Changing a minibinder for Populus TMV resistance protein N-like isoform X2

The target is TMV resistance protein N-like isoform X2 from Populus, possibly one domain of it.

Target sequence: MNSPTSPKGLFSVINLLMLFLSGKANDVFLSFNHQEIGKNFADHLYKDLNYAGIRTLRDDGGIYTGQKSDIKRAIQESRISVVVFSKDYASSTKCLDQLVLIMDARRTTGLLVLPLFYNVDPSEVWEQKGLFEEAFAKHEKSFHKEMARVDSWRAALKEAADLKGKERKQDRYESKFIESIVKEIADKLNLSLPHVPPSSLPLSSALRPPSYFLGLLRERRLDDLYCPAMVSAGLSLHIDL

Starting binder sequence: MSKKQKELLKKFMDLKKQKDKVQDEVFDEIDKNGKASEETHKKAKKKIEQLEDDMADIIEEFIKEAEK

Folding the sequences together gives this model.
């Protein structure tokens, strides 16, 4: 970082403050059953999002590891959470715990949530039918002393399934489904494709003063416009005081 | 950086810690009870929005001080 008293150093400090204010260090948090789809669909989606310049975190390929508080932070610091409902999603208590945190963040911070229905019908998720029913039969036995937790899992599934999402239709290729997802996310994040990586500022956004973005925040409309300056600062949390 | 600017940065970081604490309290309730009540969510959202407005005020003051 340049000297805080230089114009370039001052700009860097202001950008860091704006980043801390937004709390949105990443574009996408991707929630999925790693064992089921982590080496195929989810990996392909992850790579295509990052290639498009959409900074995407996933549990096993991201910057953070292992800690429950780290996952809570990753969700809170992402602009959108993409939840891939697959046949075995509900068999993973880790996924169900993440979903509860994601839906909580939606209510608390205005996190955008995009459910994907990958080879599952939204009604099966909402009603917990089919393989979801079988998963919950096992969970009720295994977690009989934690039924509030099981009830929260069911509620989170219903809430997420009510959101407008994307179903894998009878598309000929999975790559077309992924392409449509990338476009939907870019539209929700107000990005043009191909996208300049978040560490680089689009020219038009670089010309807007911080007061413009602060105005959007006060009106609870910051999500309407992507602010690249808010994602360009390093993760250094040290401010020389 | 001026002494006033350093004071503003410290105040900003204190507000950020308060915002993080509000979020952590909601997550703690979810861990303990399986979910947080709608009242808890509404209270947390109100507190977070006020903290964000205060943080934005500090950024504006920091910019004005830097322009002197």
């Amino acid at each position: 970082m340049n000297s805080p008293t230089s114009p370039k150093g001052l700009f860097s400090v202001i950008n860091l403050l704006m980043l801390f204010l937004s709390g949105k260090a990443n574009d996408v948090f991707l929630s999925f059953n790693h064992q089921e789809i982590g080496k195929n669909f989810a990996d392909h989606l992850y790579k295509d999002l990052n290639y498009a310049g959409i900074r995407t975190l996933r549990d096993d390929g991201g910057i953070y590891t292992g800690q429950k508080s780290d996952i809570k932070r990753a969700i809170q610091e992402s602009r959108i959470s993409v939840v891939v409902f697959s046949k075995d999603y509900a068999s993973s208590t880790k996924c169900l715990d993440q979903l509860v945190l994601i839906m909580d963040a939606r209510r608390t911070t205005g996190l955008l949530v995009l459910p994907l229905f990958y080879n599952v019908d939204p009604s099966e998720v909402w009603e917990q039918k089919g393989l979801f029913e079988e998963a919950f039969a096992k969970h009720e036995k295994s977690f009989h002393k934690e039924m509030a937790r099981v009830d929260s899992w069911r509620a989170a599934l219903k809430e997420a399934a009510d959101l407008k999402g994307k179903e894998r239709k009878q598309d000929r290729y999975e790559s077309k489904f992924i392409e449509s997802i990338v476009k939907e996310i870019a539209d929700k994040l107000n990005l043009s494709l191909p996208h300049v990586p978040p560490s680089s500022l689009p020219l038009s956004s670089a010309l807007r003063p911080p007061s413009y973005f602060l105005g959007l925040l006060r009106e609870r409309r910051l999500d309407d416009l992507y602010c690249p300056a808010m994602v360009s600062a390093g993760l250094s949390l040290h401010i020389d005081l | 950086m001026s002494k006033k600017q350093k004071e503003l940065l410290k105040k900003f970081m204190d507000l950020k810690k308060q915002k993080d604490k509000v979020q952590d309290e909601v997550f703690d309730e979810i861990d303990k009870n399986g979910k947080a009540s709608e009242e808890t969510h509404k209270k947390a959202k109100k507190k977070i929005e006020q903290l964000e407005d205060d943080m934005a005020d500090i950024i504006e003051e920091f910019i004005k001080e830097a322009e002197k």

All structures and binding outcomes here are computed predictions, not measurements.

1. Problem: How does the binder fare with H41A/D57Q, both in helix 2? Solution: This candidate ranks lower than the starting design, which remains the parent sequence. The changes remove an imidazole ring and a negative charge, but neither design has a reliable placement on the target, so contacts cannot explain the result.

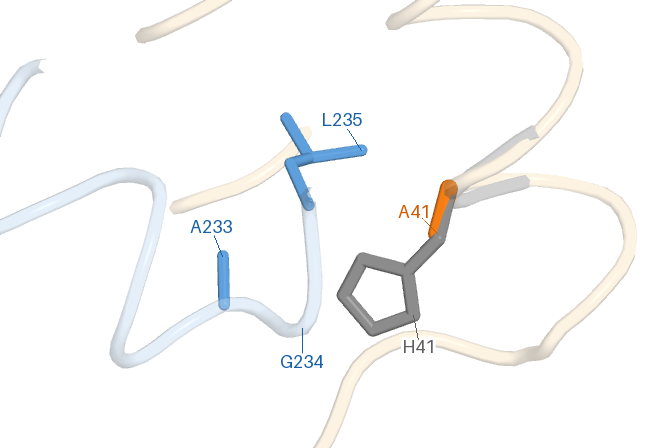
H41A near target A233, G234 and L235, with the old binder laid onto the new pose, the old side chain gray, the new one orange and target residues blue. These views use one predicted model apiece and draw its polar contacts as dashes; the text follows the consensus of the predictions, so the two can differ.

2. Problem: What follows from Q23N/N33L in helix 1? Solution: The candidate ranks lower and is dropped. One amide shortens and another becomes a hydrocarbon side chain. The binding mode is uncertain before and after, leaving the cause unknown.

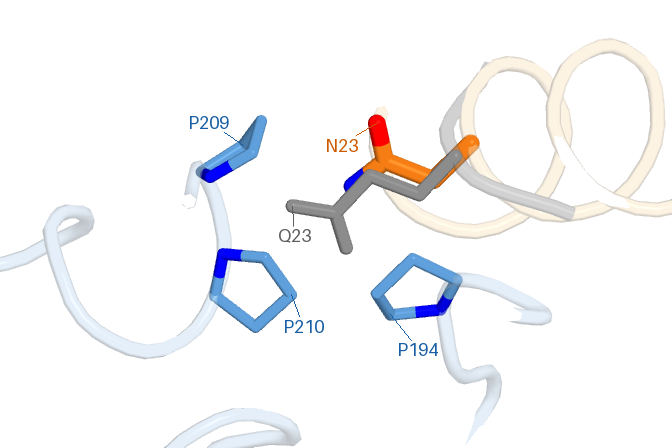
Q23N near target P194, P209 and P210, with the old binder laid onto the new pose.

3. Problem: How does Q23R/I30T, also in helix 1, compare? Solution: It ranks higher and becomes the parent sequence. A defined interface now appears: R23 rests against target Q76 and T109, while T30 touches target D104 and hydrogen-bonds to it. A hydroxyl plausibly suits that carboxylate better than isoleucine does, though either change could account for the gain.

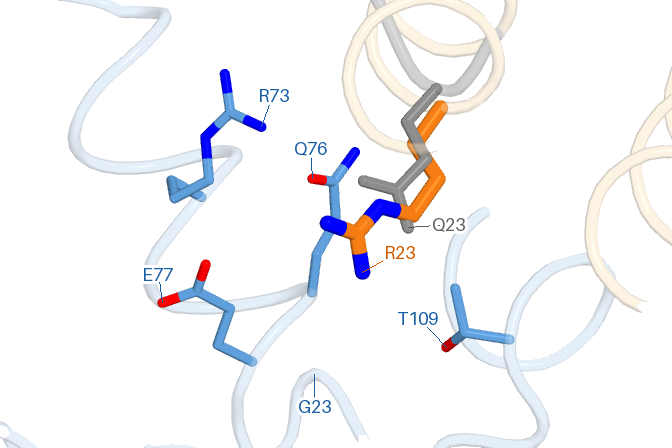
Q23R among target G23, R73, Q76, E77 and T109.

4. Problem: What does K16R/E38D do, with a change in each helix? Solution: It probably ranks lower, so the parent sequence stays. Beforehand, K16 lies against target F20 and E38 has no lasting partner; afterward, the binder cannot be placed reliably. Both changes preserve charge, and the contacts offer no clear explanation.

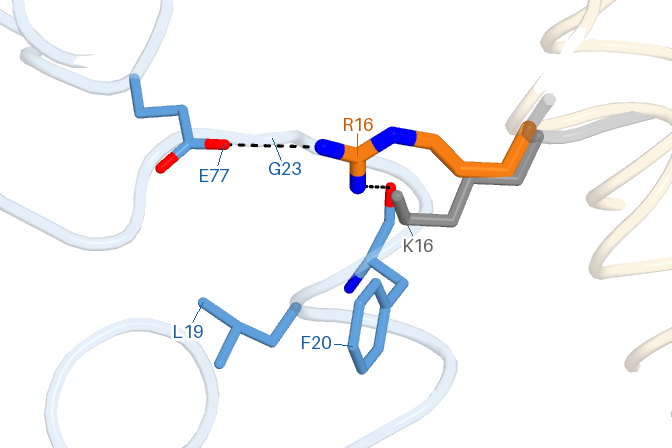
K16R beside target L19, F20, G23 and E77.

5. Problem: Where does L9N/E49K stand? Solution: It ranks far lower and is discarded. In the parent sequence, L9 in helix 1 meets target L17, and E49 in helix 2 holds target R220 through packing, a salt bridge and a backbone hydrogen bond. The candidate has no dependable pose. A polar amide beside leucine, a positive charge facing arginine, or both could be responsible.

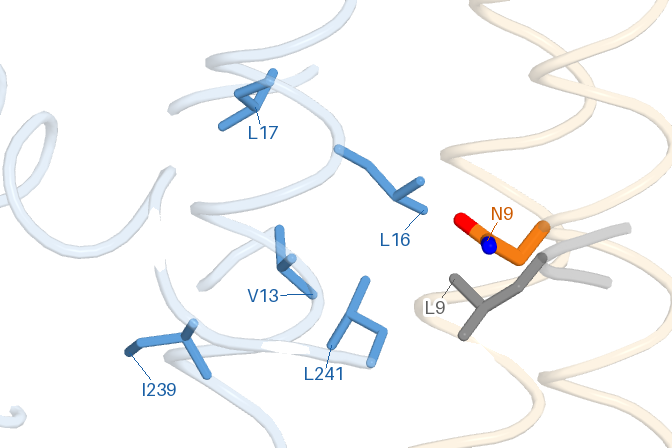
L9N near target V13, L16, L17, I239 and L241.

6. Problem: What is the effect of K19D/D20N/A44L/E60S? Solution: The candidate ranks far lower, and no change is kept. In the parent's helix 1, K19 hydrogen-bonds to the backbone of target L21 and D20 pairs with target R73. In helix 2, A44 grazes target T108, while E60 lies on target L214 and pairs with target R218. Removing those salt bridges and reversing the lysine's charge may explain why the pose becomes uncertain.

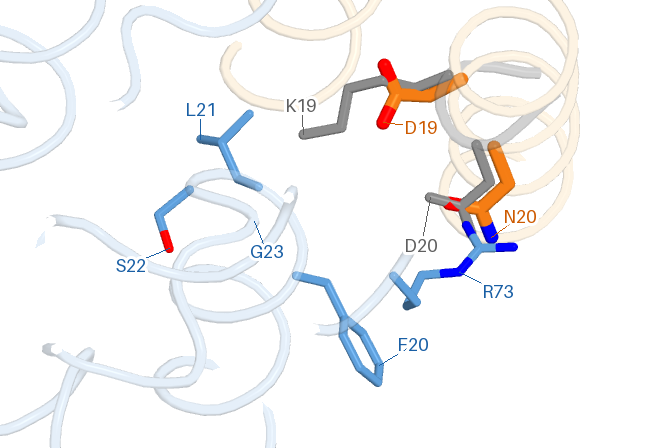
K19D and D20N near target F20, L21, S22, G23 and R73, with the candidate laid onto the earlier pose.

7. Problem: How does K16R/K32E/N33K/K35R fare? Solution: This set ranks higher and is carried forward whole. R16 trades lysine's packing against target F20 for a hydrogen bond to its backbone and a salt bridge with target E77. In the loop, where K35 has no steady partner, R35 pairs with target E159, although it also nears the positive target R107. E32 and K33 in helix 1 make no lasting contact. Arginine's reach may outweigh the packing lost between binder F27 and target D104 and between binder F62 and target I14. Still, K16R also appears in candidate 4, so it cannot claim the credit alone.

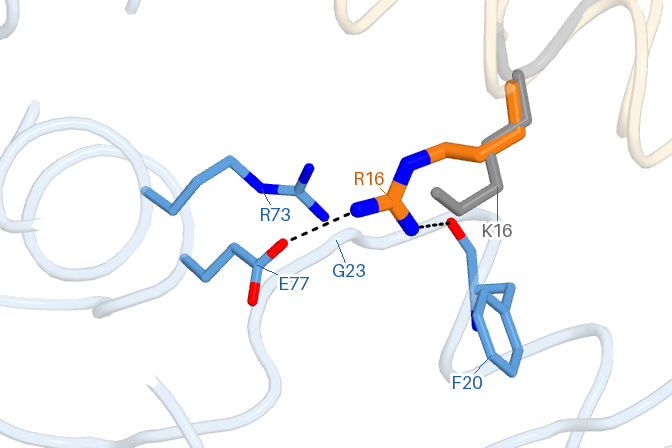
K16R beside target F20, G23, R73 and E77.

8. Problem: What happens with L9I/F62W? Solution: The pair ranks far lower, leaving the parent sequence in place. There, L9 touches target L17, and F62 in helix 2 nestles against target L10, V13 and L17. Both replacements are hydrophobic, yet no reliable pose remains. This patch may be sensitive to shape, whether isoleucine's branching or tryptophan's bulk.

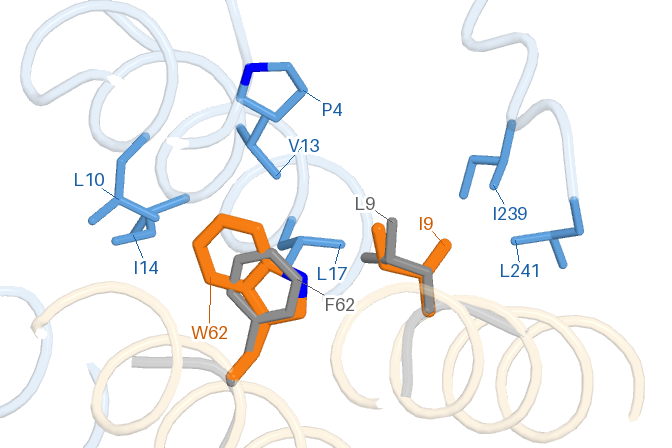
L9I and F62W near target L10, V13, I14 and L17, with the candidate laid onto the earlier pose.

9. Problem: How does R16N/R23F/K45R/I63A compare? Solution: It ranks far lower and is set aside. In the parent sequence, R16 engages target F20 and E77, R23 hydrogen-bonds to the backbone of target Q76, and K45 brushes target T108. I63, in helix 2, covers target I14 and P210. The candidate's placement is unresolved, perhaps because asparagine lacks the charge, phenylalanine the hydrogen-bond donors and alanine the bulk these contacts use.

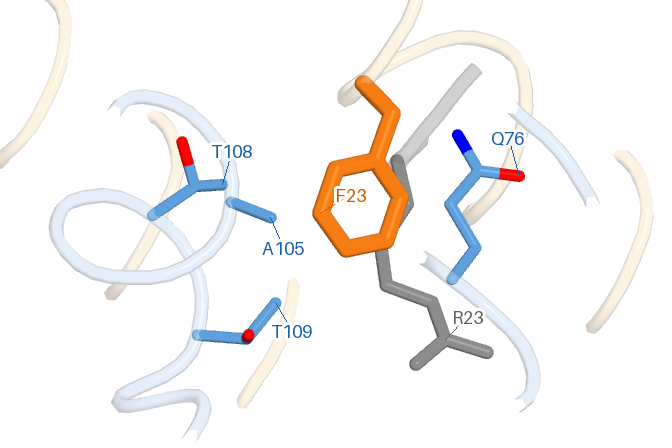
R23F near target Q76, A105, T108 and T109.

10. Problem: What comes of L9M/K45T? Solution: The candidate ranks far lower and is not kept. L9 originally sits against target L17, and K45 in helix 2 only skims target T108. Methionine may fit differently, and threonine is less favorable in a helix, but these modest contacts do not readily explain the loss of a defined pose.

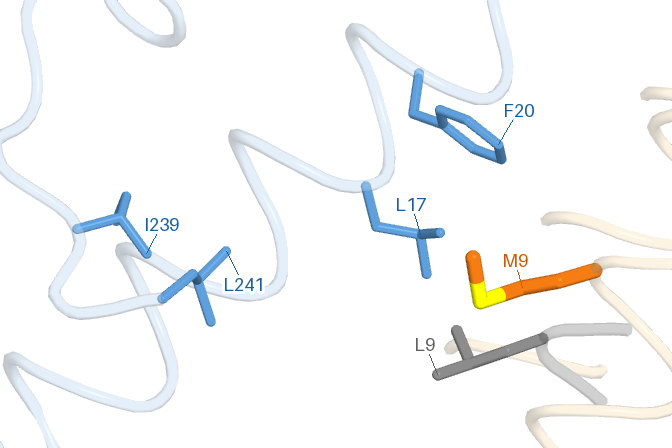
L9M near target L17, F20, I239 and L241.

11. Problem: Where does R35E/E49A rank? Solution: Far lower, so the parent sequence stands. Loop residue R35 pairs with target E159, while E49 lies against target R220 and makes a backbone hydrogen bond with it. The candidate has no trustworthy placement. Glutamate at 35 might suit nearby target R107, but it could repel target E159, and alanine at 49 offers less packing surface.

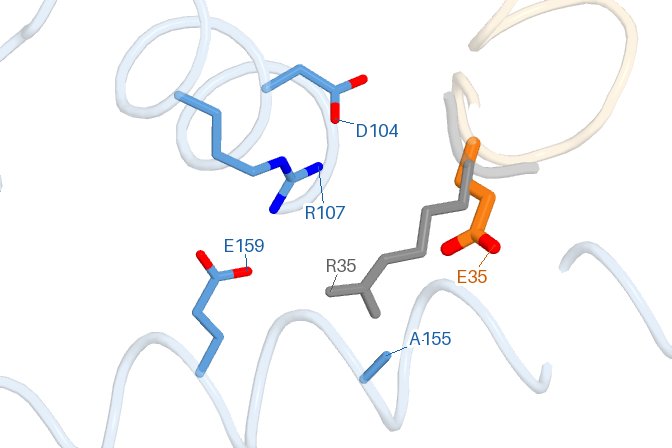
R35E among target D104, R107, A155 and E159.

12. Problem: What does E38L/E60D do in helix 2? Solution: It ranks lower and is dropped. Position 38 has no persistent contact with either side chain. D60 retains the salt bridge with target R218 but loses glutamate's packing against target L214. This suggests that length matters alongside charge, though an exposed leucine at 38 may also carry a cost.

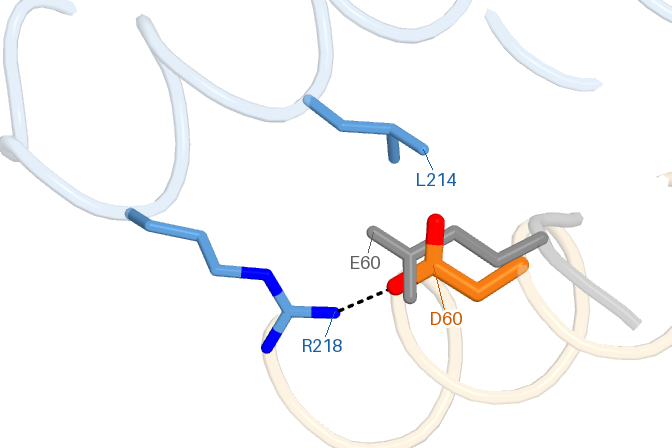
E60D beside target L214 and R218.

13. Problem: How does the binder respond to M55S/F62G in helix 2? Solution: The result ranks far lower, and both changes are discarded. M55 had covered target L21, and F62 target L10, V13 and L17; now the pose is uncertain. Lost hydrophobic surface is a likely cause, and glycine may also loosen the helix.

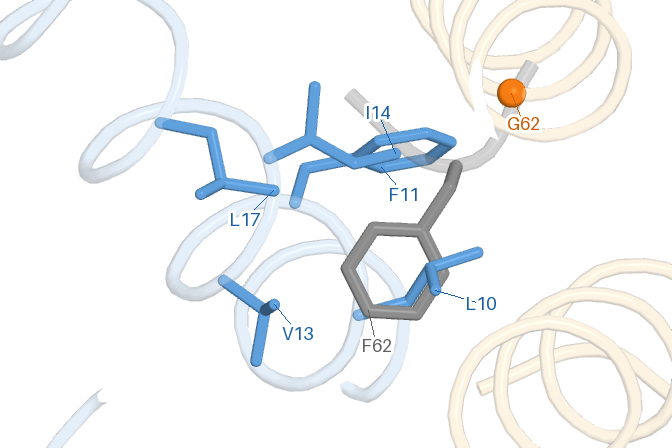
F62G near target L10, F11, V13, I14 and L17.

14. Problem: What follows from K6H/D20N/G34K/A56G? Solution: This candidate ranks far lower and goes no further. The original residues make only glancing contacts: K6 and D20 in helix 1 with target L241 and R73 respectively, loop G34 with target V100 and S152, and A56 in helix 2 with target L21, L214, L217 and R218. These say little about why no reliable pose remains. Removing glycine from a turn or adding it to a helix could disturb the binder's fold.

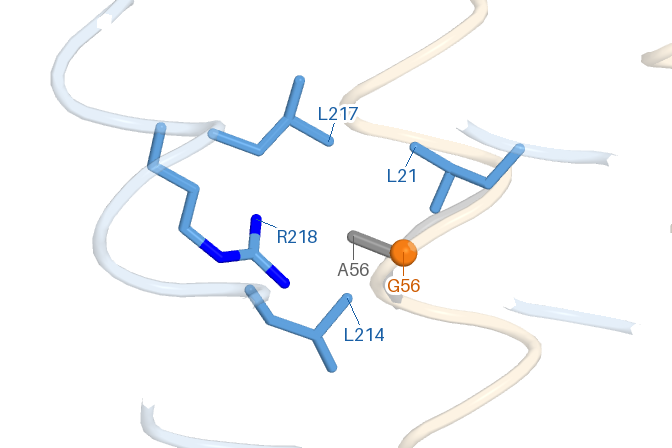
A56G near target L21, L214, L217 and R218, with the candidate laid onto the earlier pose.

15. Problem: How does L9Y/A56V fare? Solution: It ranks far lower, and the parent sequence is retained. L9 had met target L17, while A56 lay just within reach of target L21, L214, L217 and R218. Both side chains grow, and the binder no longer docks convincingly. Crowding is possible, although size alone would not explain the other results at position 9.

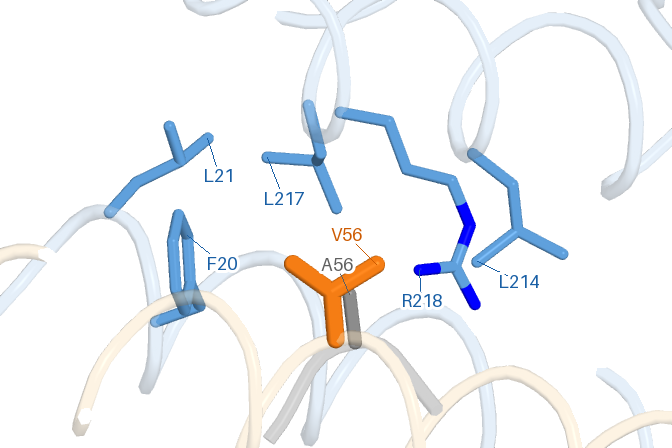
A56V among target F20, L21, L214, L217 and R218.

16. Problem: What is the effect of F12M/I59L? Solution: The candidate ranks higher and takes over as the parent sequence. In helix 1, M12 keeps phenylalanine's contact with target L21 but gives up target L17 and F20. In helix 2, L59 keeps target M18 and L214, leaves target L17 and L21, and adds target F213. Elsewhere, binder L9, R16 and R35 gain packing against target L241, L21 and D104 respectively, while binder K19, R23 and E49 lose hydrogen bonds. The hydrophobic surfaces may settle together more comfortably, but neither change is tested alone.

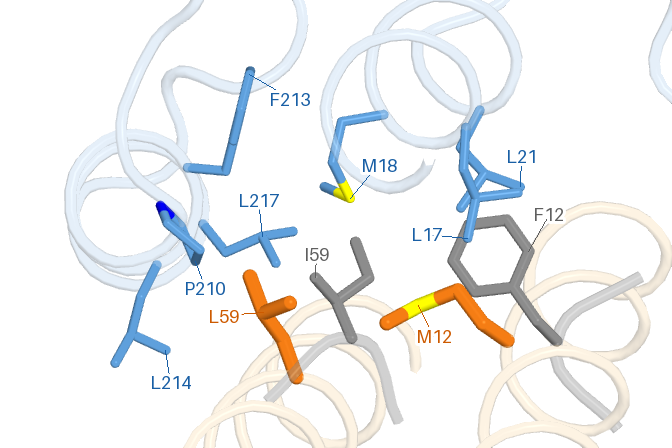
F12M and I59L among target L17, M18, L21, F213 and L214.

17. Problem: What happens with E38D/H41A in helix 2? Solution: The pair ranks higher and is kept. E38 only grazes target R107, whereas D38 forms a salt bridge with it. A41 still touches that arginine but gives up histidine's packing against target D104 and hydrogen bond to target T108. Binder K19 and R23 gain hydrogen bonds to the backbones of target S22 and Q76 respectively, and binder V26 meets target T108. The smaller side chains may allow a closer fit. Given H41A in candidate 1 and E38D in candidate 4, their value seems to depend on context.

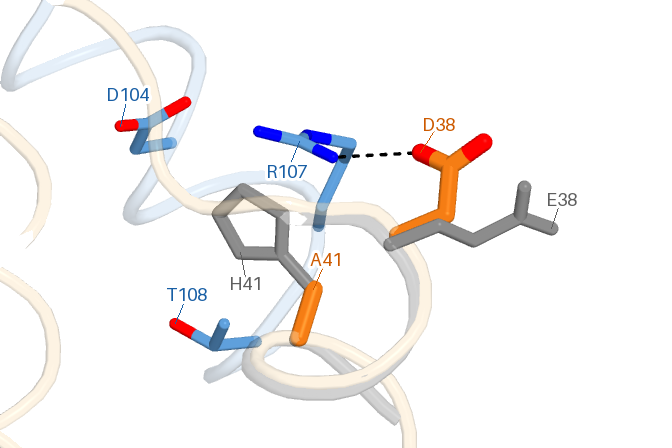
E38D and H41A beside target D104, R107 and T108.

Candidate 17 is the best design overall. It carries F12M/K16R/Q23R/I30T/K32E/N33K/K35R/E38D/H41A/I59L, ranks far higher than the start, and has a confidently predicted interface.

Final binder sequence: MSKKQKELLKKMMDLRKQKDKVRDEVFDETDEKGRASDETAKKAKKKIEQLEDDMADILEEFIKEAEK

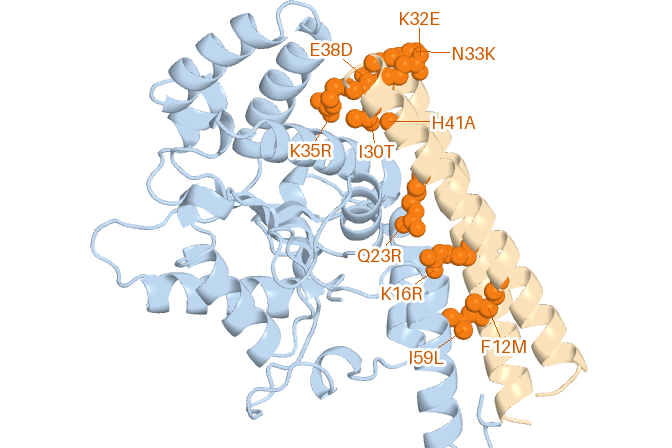
The whole final complex, with the target pale blue, the binder pale orange and side chains that differ from the start as orange spheres.

The predictions favor a binder that covers the target's hydrophobic helical surface with well-fitted nonpolar side chains. Binder L9 and M12 meet target L17 and L21, binder M55 and A56 meet target L217, L59 meets target M18 and L214, and I63 meets target I14 and P210.

Around that surface, they favor complementary charges and hydrogen bonds. Arginines at binder positions 16, 23 and 35 reach target E77, the backbone of target Q76, and target D104 and E159 respectively. T30 offers a hydroxyl to target D104, beside the aromatic F27, which lies against target L101 and A105. Acidic binder residues answer the target's basic ones: D31 pairs with target K68 and K72, D38 with target R107, E52 with target R220, D53 with target R221, and D57 and E60 with target R218.

The predictions disfavor candidates that replace binder L9, A56 or F62, shorten E60, strip the interface arginines, or reverse the charge at 19, 35 or 49. Because every candidate combines changes, these cautions apply to the combinations tried and only suggest what each position needs alone.